Interviewer: The target is the ZAD domain of the Drosophila melanogaster zinc finger protein indra.

Target sequence: VRCDHCGTSQGSKSVFSGQKVFLGRKITDVLETITHRSIPSSLPIKICFVCTSTFMSSAALIEKVRETVDRVQEQ

Starting antibody Fv, numbered sequentially along each chain: VH: QVQLVQSGAEVKKPGASVKVSCKASGYTSTYDVMHWVRQAPGQGLEWMGYIFLNNNVAKYNEKFKGKATMTSDTSASTAYMELSSLRSDDTAVYYCARVDPSEGDYFHYWGQGTTVTVSS VL: DIVMTQSPSTLSASVGDRVTITCKASQSVDKEFAWYQQKPGKAPKLLISDASTLQSGVPSRFSGSGSGTEFTLTISSLQPDDFATYFCQQIYRGTATFGQGTKLEIK

This is the structural model for those sequences.
């Protein structure tokens, strides 16, 4: 199965649908954070393990930066 | 063969701080999430949070915000957890734990635990 | 916050008994659920993932079942090595959450 983001061919157990949950978050919800776009949960996207982990850590960073900006604005 | 090796036991007085380390080895993946779990004497397991080792971003259980600070040194494959303003009820064994992400978010790998004792 | 409630808190049983430990989630966790075993002085050990998947090296007398809000761990014929505390865990919602534990005492 080919990853829609990086194009690398992977075994089917190492490629995930947008419905897969990691760290309590659905992949499509993580994509909404990163892209600032509404992403349907039914999006037929296939993402490999490496890209999934990158998306997860990137979304977490975006959220933390938002919190920092919000905190400074409230001072 | 994945291994998590934690720093040694600590004895501290109330008001002090402590920093526990957890060094990971045997991984071939760049995706690294380190979880921290505590267990007070005779008690159950409490998840404290996780940190992404690649960008040093942490997420905390609300109970431990302000008490715990998680950091990492990506080049050393080491995660740290600092506990501040120690009280006697911070006495516990602190574990680091990691998942095998191809097998889901379950804790397949655990450190040996670091006992932190807070007493006057 | 999701609450994981185990029962019983303590279970006393004899070698050879069939024992069952239950864990109830306050909200559905689908099958994103695990059981751990912890012996005194040791780190927890993953026994069962995805509610029913037995981990490598775990004896076949252990089994797990359930989905949604109610899960069971069964030991079909209790052995002396099974003396331990057992924890359930959910990973579906928010933060990882453990049950409070069930201490299994061997008579």
């Amino acid at each position: 199965v080919r990853c829609d983001h990086c194009g690398t061919s992977q075994g089917s157990k190492s490629v995930f649908s947008g419905q897969k949950v990691f760290l309590g978050r659905k992949i499509t919800d993580v994509l909404e954070t990163i892209t600032h776009r509404s992403i349907p949960s039914s999006l037929p996207i296939k993402i490999c393990f490496v890209c999934t982990s990158t998306f997860m850590s990137s979304a977490a960073l975006i959220e933390k930066v938002r919190e920092t900006v919000d905190r400074v604005q409230e001072q | 063969q994945v291994q998590l090796v934690q720093s040694g036991a600590e004895v501290k007085k109330p008001g002090a701080s402590v920093k526990v380390s957890c060094k990971a080895s045997g991984y071939t993946s760049t995706y690294d999430v380190m979880h921290w779990v505590r267990q007070a004497p005779g008690q159950g397991l409490e998840w404290m949070g996780y940190i992404f080792l690649n960008n040093n971003v942490a997420k905390y259980n609300e109970k431990f915000k302000g008490k715990a600070t998680m950091t990492s040194d990506t080049s050393a494959s080491t995660a740290y957890m600092e506990l501040s303003s120690l009280r006697s009820d911070d006495t516990a064994v602190y574990y680091c734990a990691r998942v095998d992400p191809s097998e889901g978010d379950y804790f397949h790998y655990w450190g040996q635990g670091t006992t932190v004792t807070v007493s006057s | 916050d999701i609450v994981m409630t185990q029962s019983p808190s303590t279970l006393s049983a004899s070698v050879g008994d069939r024992v069952t430990i239950t864990c109830k989630a306050s909200q559905s966790v689908d099958k994103e659920f695990a059981w751990y075993q912890q012996k005194p002085g040791k780190a927890p050990k993953l026994l069962i993932s995805d509610a029913s998947t037995l981990q490598s090296g775990v004896p076949s007398r252990f089994s797990g079942s359930g989905s949604g809000t109610e899960f069971t761990l069964t030991i079909s014929s209790l052995q002396p090595d099974d003396f331990a505390t057992y924890f359930c865990q959910q990973i579906y919602r928010g933060t990882a959450t453990f049950g409070q534990g069930t201490k299994l005492e061997i008579k």

Designer: All structures and outcomes here are computed predictions, not experimental measurements.

Interviewer: Does the first trial, heavy Pro101 to Leu with light Gly94 to Gln, make a better binder?

Designer: No, it is predicted to be slightly poorer. Leucine adds target Val21 and Thr52 to proline's contact with Phe49, and glutamine gains a backbone hydrogen bond to target Leu23. But the pose shifts, and heavy Phe52 leaves that same Leu23. The starting design remains our template.

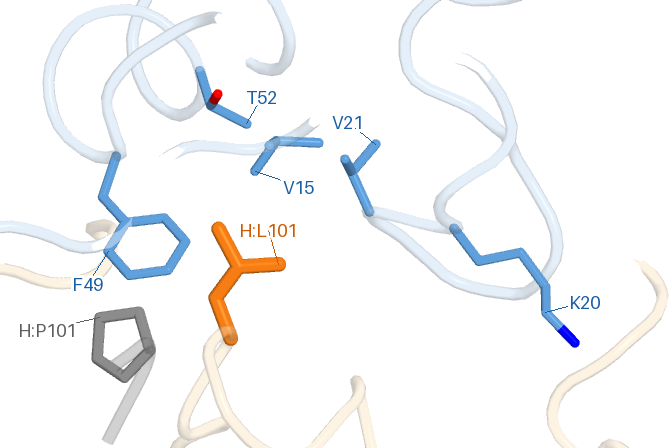
Heavy Pro101 to Leu, old side chain gray and new orange, with target Val21, Phe49 and Thr52 in blue. Here and below, any dashes link polar atoms that lie close in one sampled model; the text goes by what most predictions agree on, which may be fewer bonds.

Interviewer: Any penalty from heavy Tyr31 to Ile with heavy Asp105 to Phe?

Designer: Yes, a predicted penalty. Isoleucine trades target Phe49 for Thr54. Phenylalanine reaches more hydrophobic surface from CDR-H3, but cannot make aspartate's hydrogen bond to the target Leu23 backbone. Either change could be responsible.

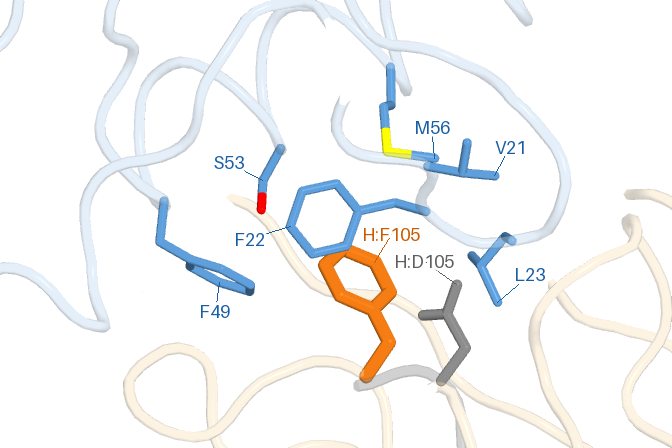
Heavy Asp105 to Phe, with target Phe22, Leu23, Phe49 and Met56.

Interviewer: Should we expect improvement from light Glu32 to Tyr?

Designer: No, expect no meaningful difference. This CDR-L1 glutamate has no steady contact; tyrosine rests against target Val21, apparently too little to matter alone.

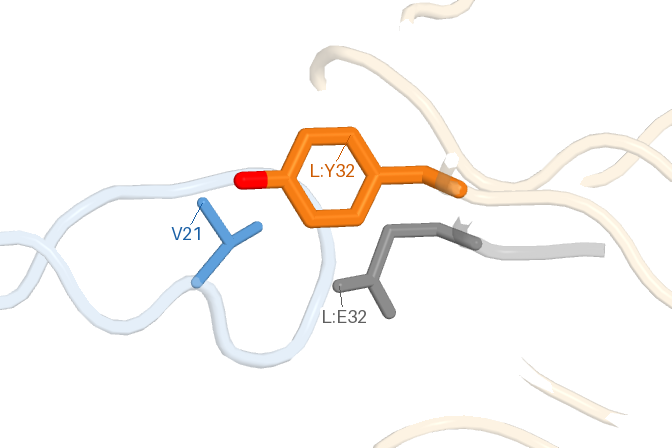
Light Glu32 to Tyr, with target Val21.

Interviewer: Are heavy Tyr31 to Leu, heavy Asn55 to Leu and light Ile91 to Tyr a gain or a loss?

Designer: A predicted loss. Heavy Leu31 gives up target Phe49, and heavy Leu55 adds packing but drops the hydrogen bond to the target Ser57 backbone. Light 91 has no steady contact either way. The pose shifts, taking heavy Phe52 off target Leu23, Met56 and Ser57.

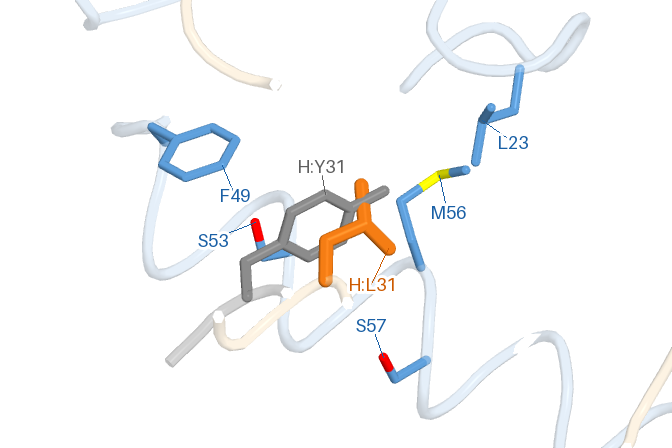
Heavy Tyr31 to Leu, with target Leu23, Phe49 and Ser53.

Interviewer: Does heavy Asp105 to Asn improve affinity?

Designer: No, predicted affinity drops. Although similar in size, asparagine keeps only target Phe22, losing both packing and the backbone hydrogen bond at Leu23. That attachment seems to matter.

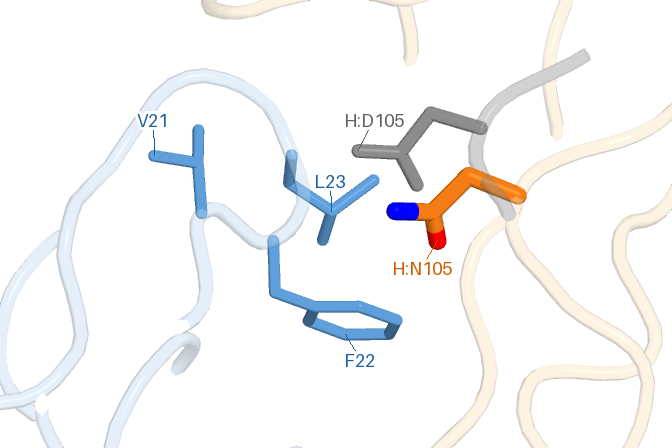
Heavy Asp105 to Asn, with target Val21, Phe22 and Leu23.

Interviewer: Does heavy His108 to Asp beat the template?

Designer: No, they are predicted to be on par. Neither residue steadily touches the target. In a shifted pose, heavy Tyr31 gains packing while heavy Phe52 loses target Leu23, effects that may cancel.

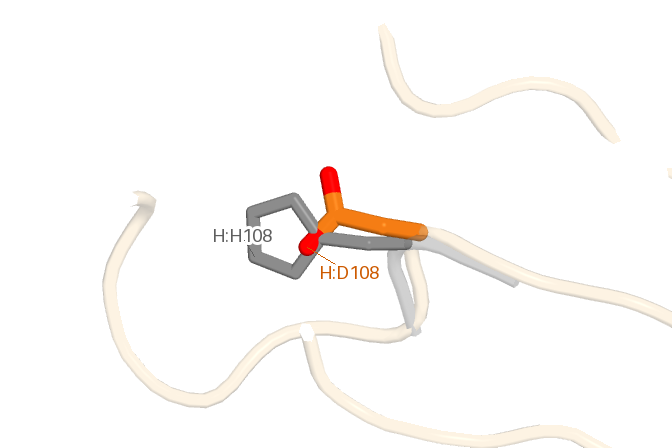
Heavy His108 to Asp, the old binder overlaid on the new pose, with no target residue nearby.

Interviewer: Any penalty from heavy Tyr31 to Ser, Tyr50 to Trp and Asp105 to Trp?

Designer: Yes, a large one is predicted. Serine exchanges target Phe49 for Thr54. Heavy Trp50 only grazes target Leu23, where tyrosine packs, and heavy Trp105 abandons it while reaching target Phe16, Lys20 and Phe49. These bulky rings may fit poorly around the target leucine.

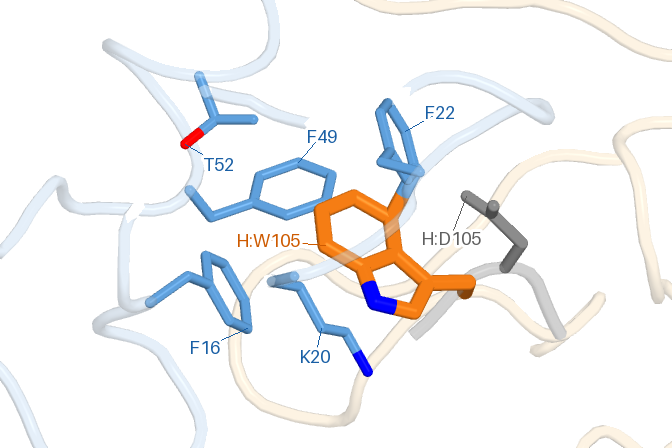
Heavy Asp105 to Trp, the old binder overlaid on the new pose, with target Phe16, Lys20, Phe22 and Phe49.

Interviewer: Should heavy Tyr31 to Leu, Asn54 to His and Val57 to Tyr improve things?

Designer: No, expect a steep decline. The original residues engage target Phe49, Ser57 and Ala60, among others. No reliable pose emerges for the variant, so contacts cannot explain the result.

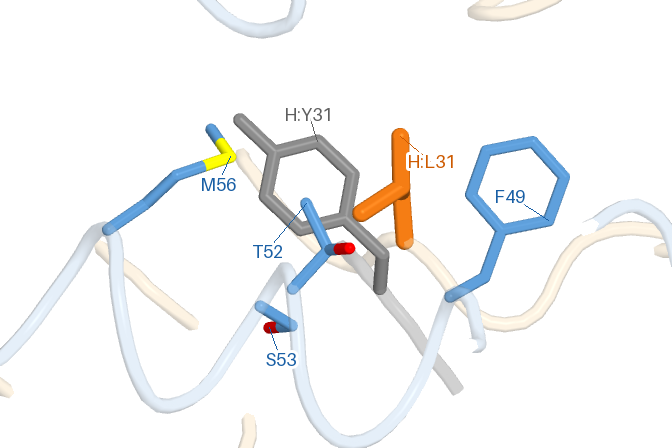
Heavy Tyr31 to Leu, the old binder overlaid on the new pose, with target Phe49, Ser53 and Met56.

Interviewer: Gain or loss from heavy Thr30 to Glu, heavy Asn54 to Lys and light Gly94 to His?

Designer: A large predicted loss. Glutamate gains packing on target Phe49 and Val50, lysine bonds to target Thr54 instead of Ser57, and histidine stays peripheral. Heavy Tyr50 and Phe52 both lose target Leu23, which probably outweighs the additions.

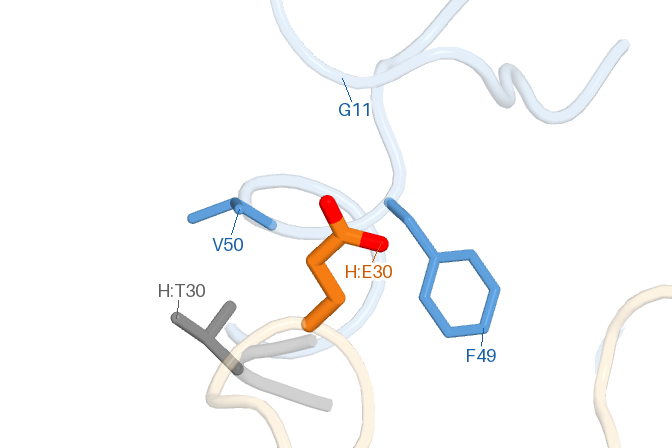
Heavy Thr30 to Glu, the old binder overlaid on the new pose, with target Phe49 and Val50.

Interviewer: Does heavy Tyr31 to His with light Glu32 to Tyr improve affinity?

Designer: Yes, predicted affinity rises slightly, and this becomes the template. Histidine gives up the old ring's packing for a backbone hydrogen bond to target Ser53. Light Tyr32 lies against target Lys20 and Val21 and bonds to the Val21 backbone. That tyrosine is neutral alone, so the benefit seems to need the histidine.

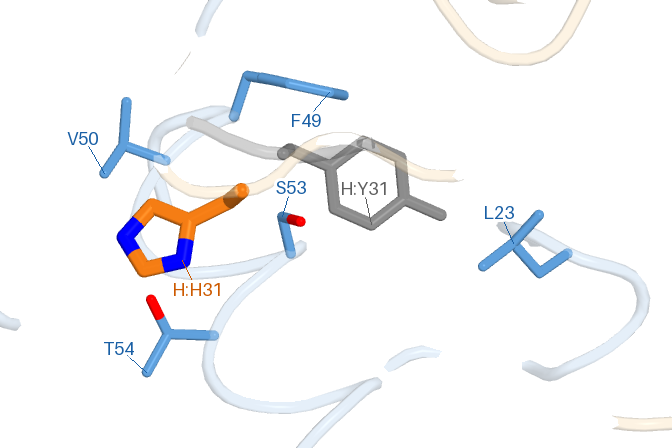
Heavy Tyr31 to His, with target Phe49, Val50 and Ser53.

Interviewer: Do heavy Pro101 to Leu, light Thr53 to Ser and light Gly94 to Gln make a better binder?

Designer: Yes, it is predicted to be better, and all three join the template. Where proline meets only target Phe49, leucine also reaches Phe22 and Ser53, plausibly suiting this aromatic patch. Neither new light residue makes steady contact, but light Thr95 now packs and hydrogen-bonds at target Leu23. Two of these changes fare slightly worse together in the first trial, so the background or the added serine apparently matters.

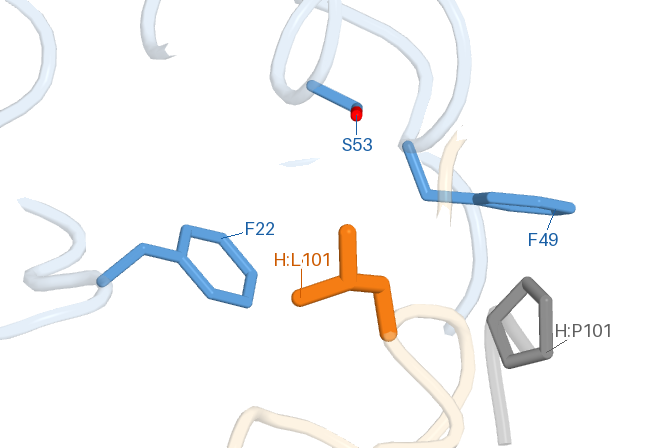
Heavy Pro101 to Leu, with target Phe22, Phe49 and Ser53.

Interviewer: Any penalty from heavy Thr30 to Ile?

Designer: None; it is a slight predicted bonus and is kept. Neither residue has a steady contact. Heavy Asn55 gains packing on target Ser57, while heavy Glu103 loses a salt bridge to target Lys13 and light Thr95 loses its hydrogen bond. The contacts do not clearly explain the benefit.

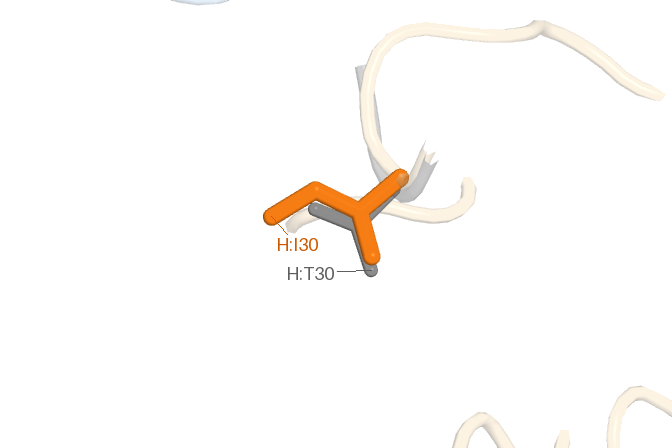
Heavy Thr30 to Ile, with no target residue nearby.

Interviewer: Should we expect improvement from heavy Gly104 to Ser, Asp105 to Asn and His108 to Asp?

Designer: No, expect a decline. Heavy 104 and 108 make little or no contact either way. Asparagine again loses the packing and hydrogen bond at target Leu23, a possible cause that this trial does not isolate.

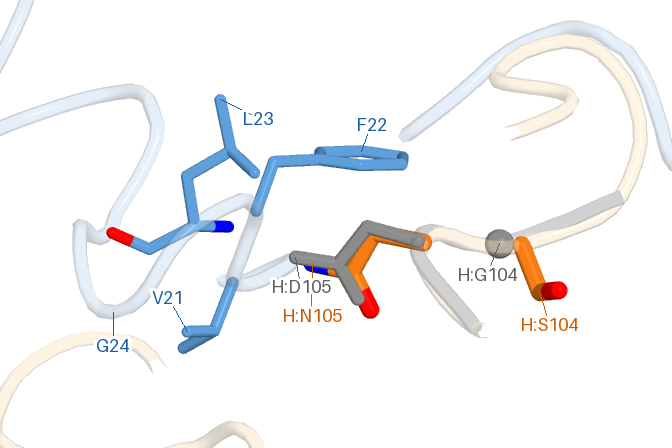
Heavy Asp105 to Asn and Gly104 to Ser, with target Phe22 and Leu23.

Interviewer: Are heavy Asn55 to Ser and Lys59 to Phe a gain or a loss?

Designer: A large computed loss. The shorter serine misses the target Ser57 backbone, and phenylalanine loses lysine's contact with target Ala60 and salt bridge to Glu63. Heavy Phe52 also loses target Leu23 and Ala60, suggesting that CDR-H2 loosens more widely.

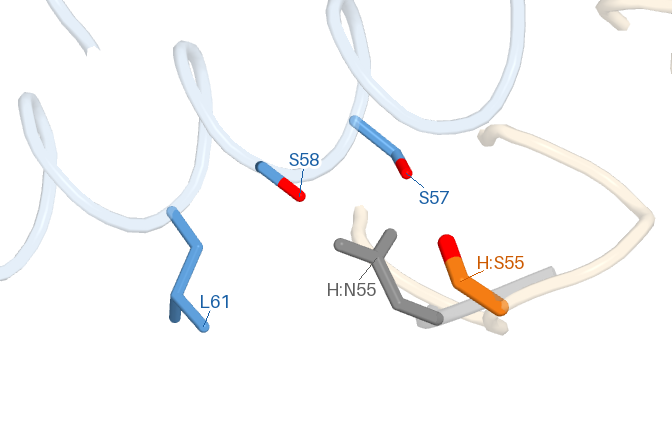
Heavy Asn55 to Ser, with target Ser57, Ser58 and Leu61.

Interviewer: On this template, does heavy Asp105 to Asn alone improve affinity?

Designer: No, predicted affinity is steady, and aspartate stays. This time asparagine hydrogen-bonds to the backbone of target Val21 and Leu23. Keeping a bond to that loop may matter more than the charge.

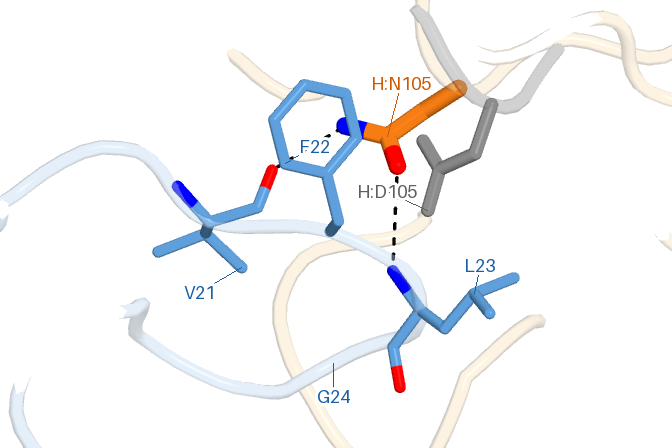
Heavy Asp105 to Asn, with target Val21, Phe22 and Leu23.

Interviewer: Do heavy Val33 to Trp, His35 to Leu and Asp105 to His beat the template?

Designer: No, the designs are modelled as on par. Tryptophan extends valine's contact with target Leu23 to Phe22, Ser53 and Met56, while heavy 35 stays marginal. This may offset histidine's loss of the target Leu23 hydrogen bond.

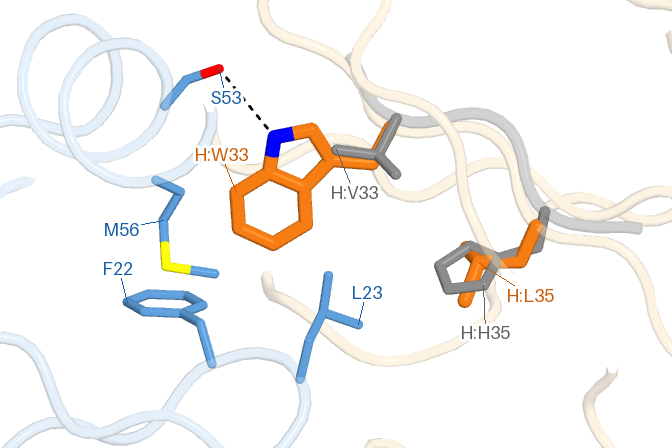
Heavy Val33 to Trp and His35 to Leu, with target Phe22, Leu23, Ser53 and Met56.

Interviewer: Any penalty from heavy Ile30 to Ala, heavy Asp105 to Pro and light Thr95 to Pro?

Designer: Yes, a large predicted one. Heavy 30 still has no steady contact. Heavy Pro105 keeps its packing but loses the hydrogen bond to target Leu23, and light Pro95 and heavy Phe52 both leave that residue. The prolines may also distort their loops.

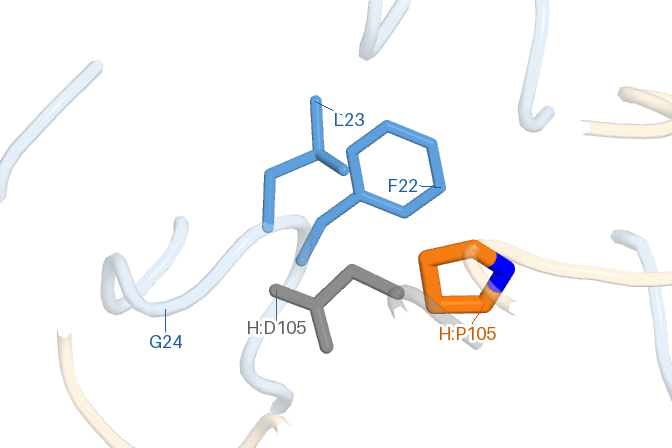
Heavy Asp105 to Pro, with target Phe22, Leu23 and Gly24.

Interviewer: Should heavy Asp105 to Pro with light Phe33 to Leu and light Arg93 to Gly help?

Designer: No, expect weaker binding. Proline retains target Phe22 but loses Leu23 altogether. The two light positions hardly meet the target before or after, so any effect of theirs is probably indirect.

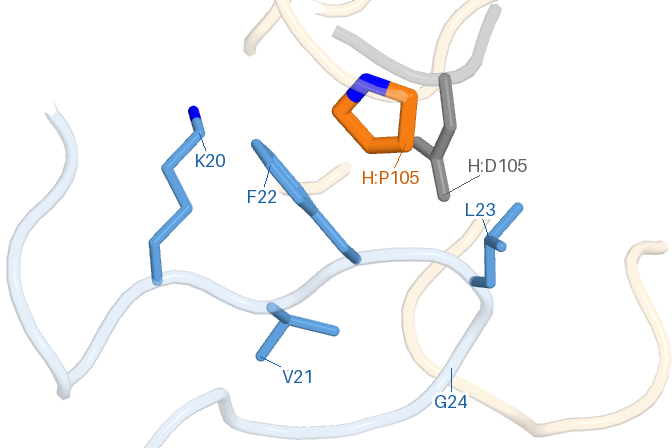
Heavy Asp105 to Pro, with target Lys20, Phe22 and Leu23.

Interviewer: Is heavy His31 to Asn a gain or a loss?

Designer: A predicted loss. Asparagine adds hydrogen bonds to target Thr54 and Ser57 but drops histidine's packing on Val50. Heavy Asn55 and Lys59 lose packing too. New polar bonds may not repay that, since they replace bonds to water.

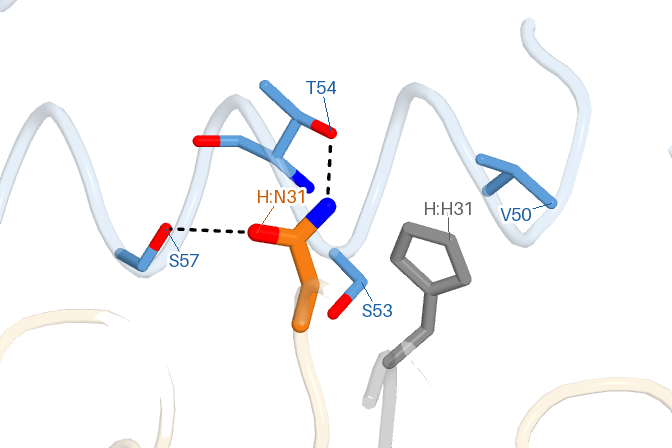
Heavy His31 to Asn, with target Val50, Ser53, Thr54 and Ser57.

Interviewer: Which design is best overall?

Designer: The one carrying heavy Thr30 to Ile, Tyr31 to His and Pro101 to Leu, with light Glu32 to Tyr, Thr53 to Ser and Gly94 to Gln. It is predicted to bind far better than the start, with a confidently modelled interface.

Its sequence: VH: QVQLVQSGAEVKKPGASVKVSCKASGYTSIHDVMHWVRQAPGQGLEWMGYIFLNNNVAKYNEKFKGKATMTSDTSASTAYMELSSLRSDDTAVYYCARVDLSEGDYFHYWGQGTTVTVSS VL: DIVMTQSPSTLSASVGDRVTITCKASQSVDKYFAWYQQKPGKAPKLLISDASSLQSGVPSRFSGSGSGTEFTLTISSLQPDDFATYFCQQIYRQTATFGQGTKLEIK

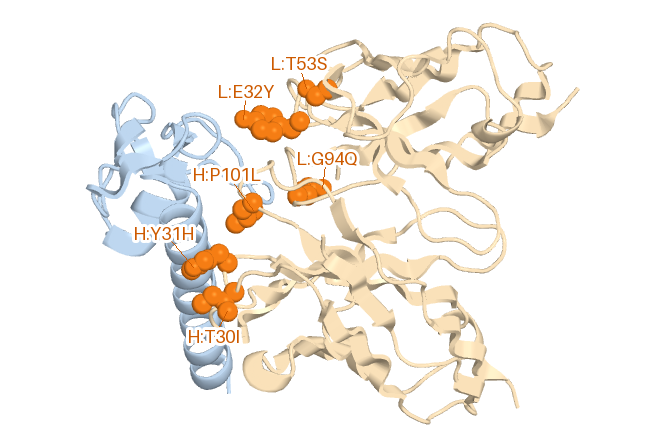
The final complex, target pale blue and binder pale orange, with side chains that differ from the start as orange spheres.

Interviewer: What does this target want from a binder?

Designer: The predictions favor surrounding target Leu23 with hydrophobic and aromatic surfaces from heavy Val33, Tyr50 and Phe52 and light Thr95. They also favor hydrogen bonds to that loop's backbone, from a small polar residue at heavy 105, most reliably aspartate, and from light Tyr32, accompanied by heavy His31.

Along the target helix, they favor heavy His31 against target Val50 and Ser53, heavy Asn54 and Asn55 bonding to target Ser57, a compact heavy Val57 on target Ala60 and Leu61, and a positive heavy Lys59 opposite target Glu63. In this background, hydrophobic heavy Leu101 bridges loop and helix.

They argue against pulling heavy Phe52 off target Leu23, which never accompanies a gain, and against combinations that strip the polar contacts from CDR-H2 or put proline, phenylalanine or tryptophan at heavy 105. Extra contacts alone do not ensure better predicted binding.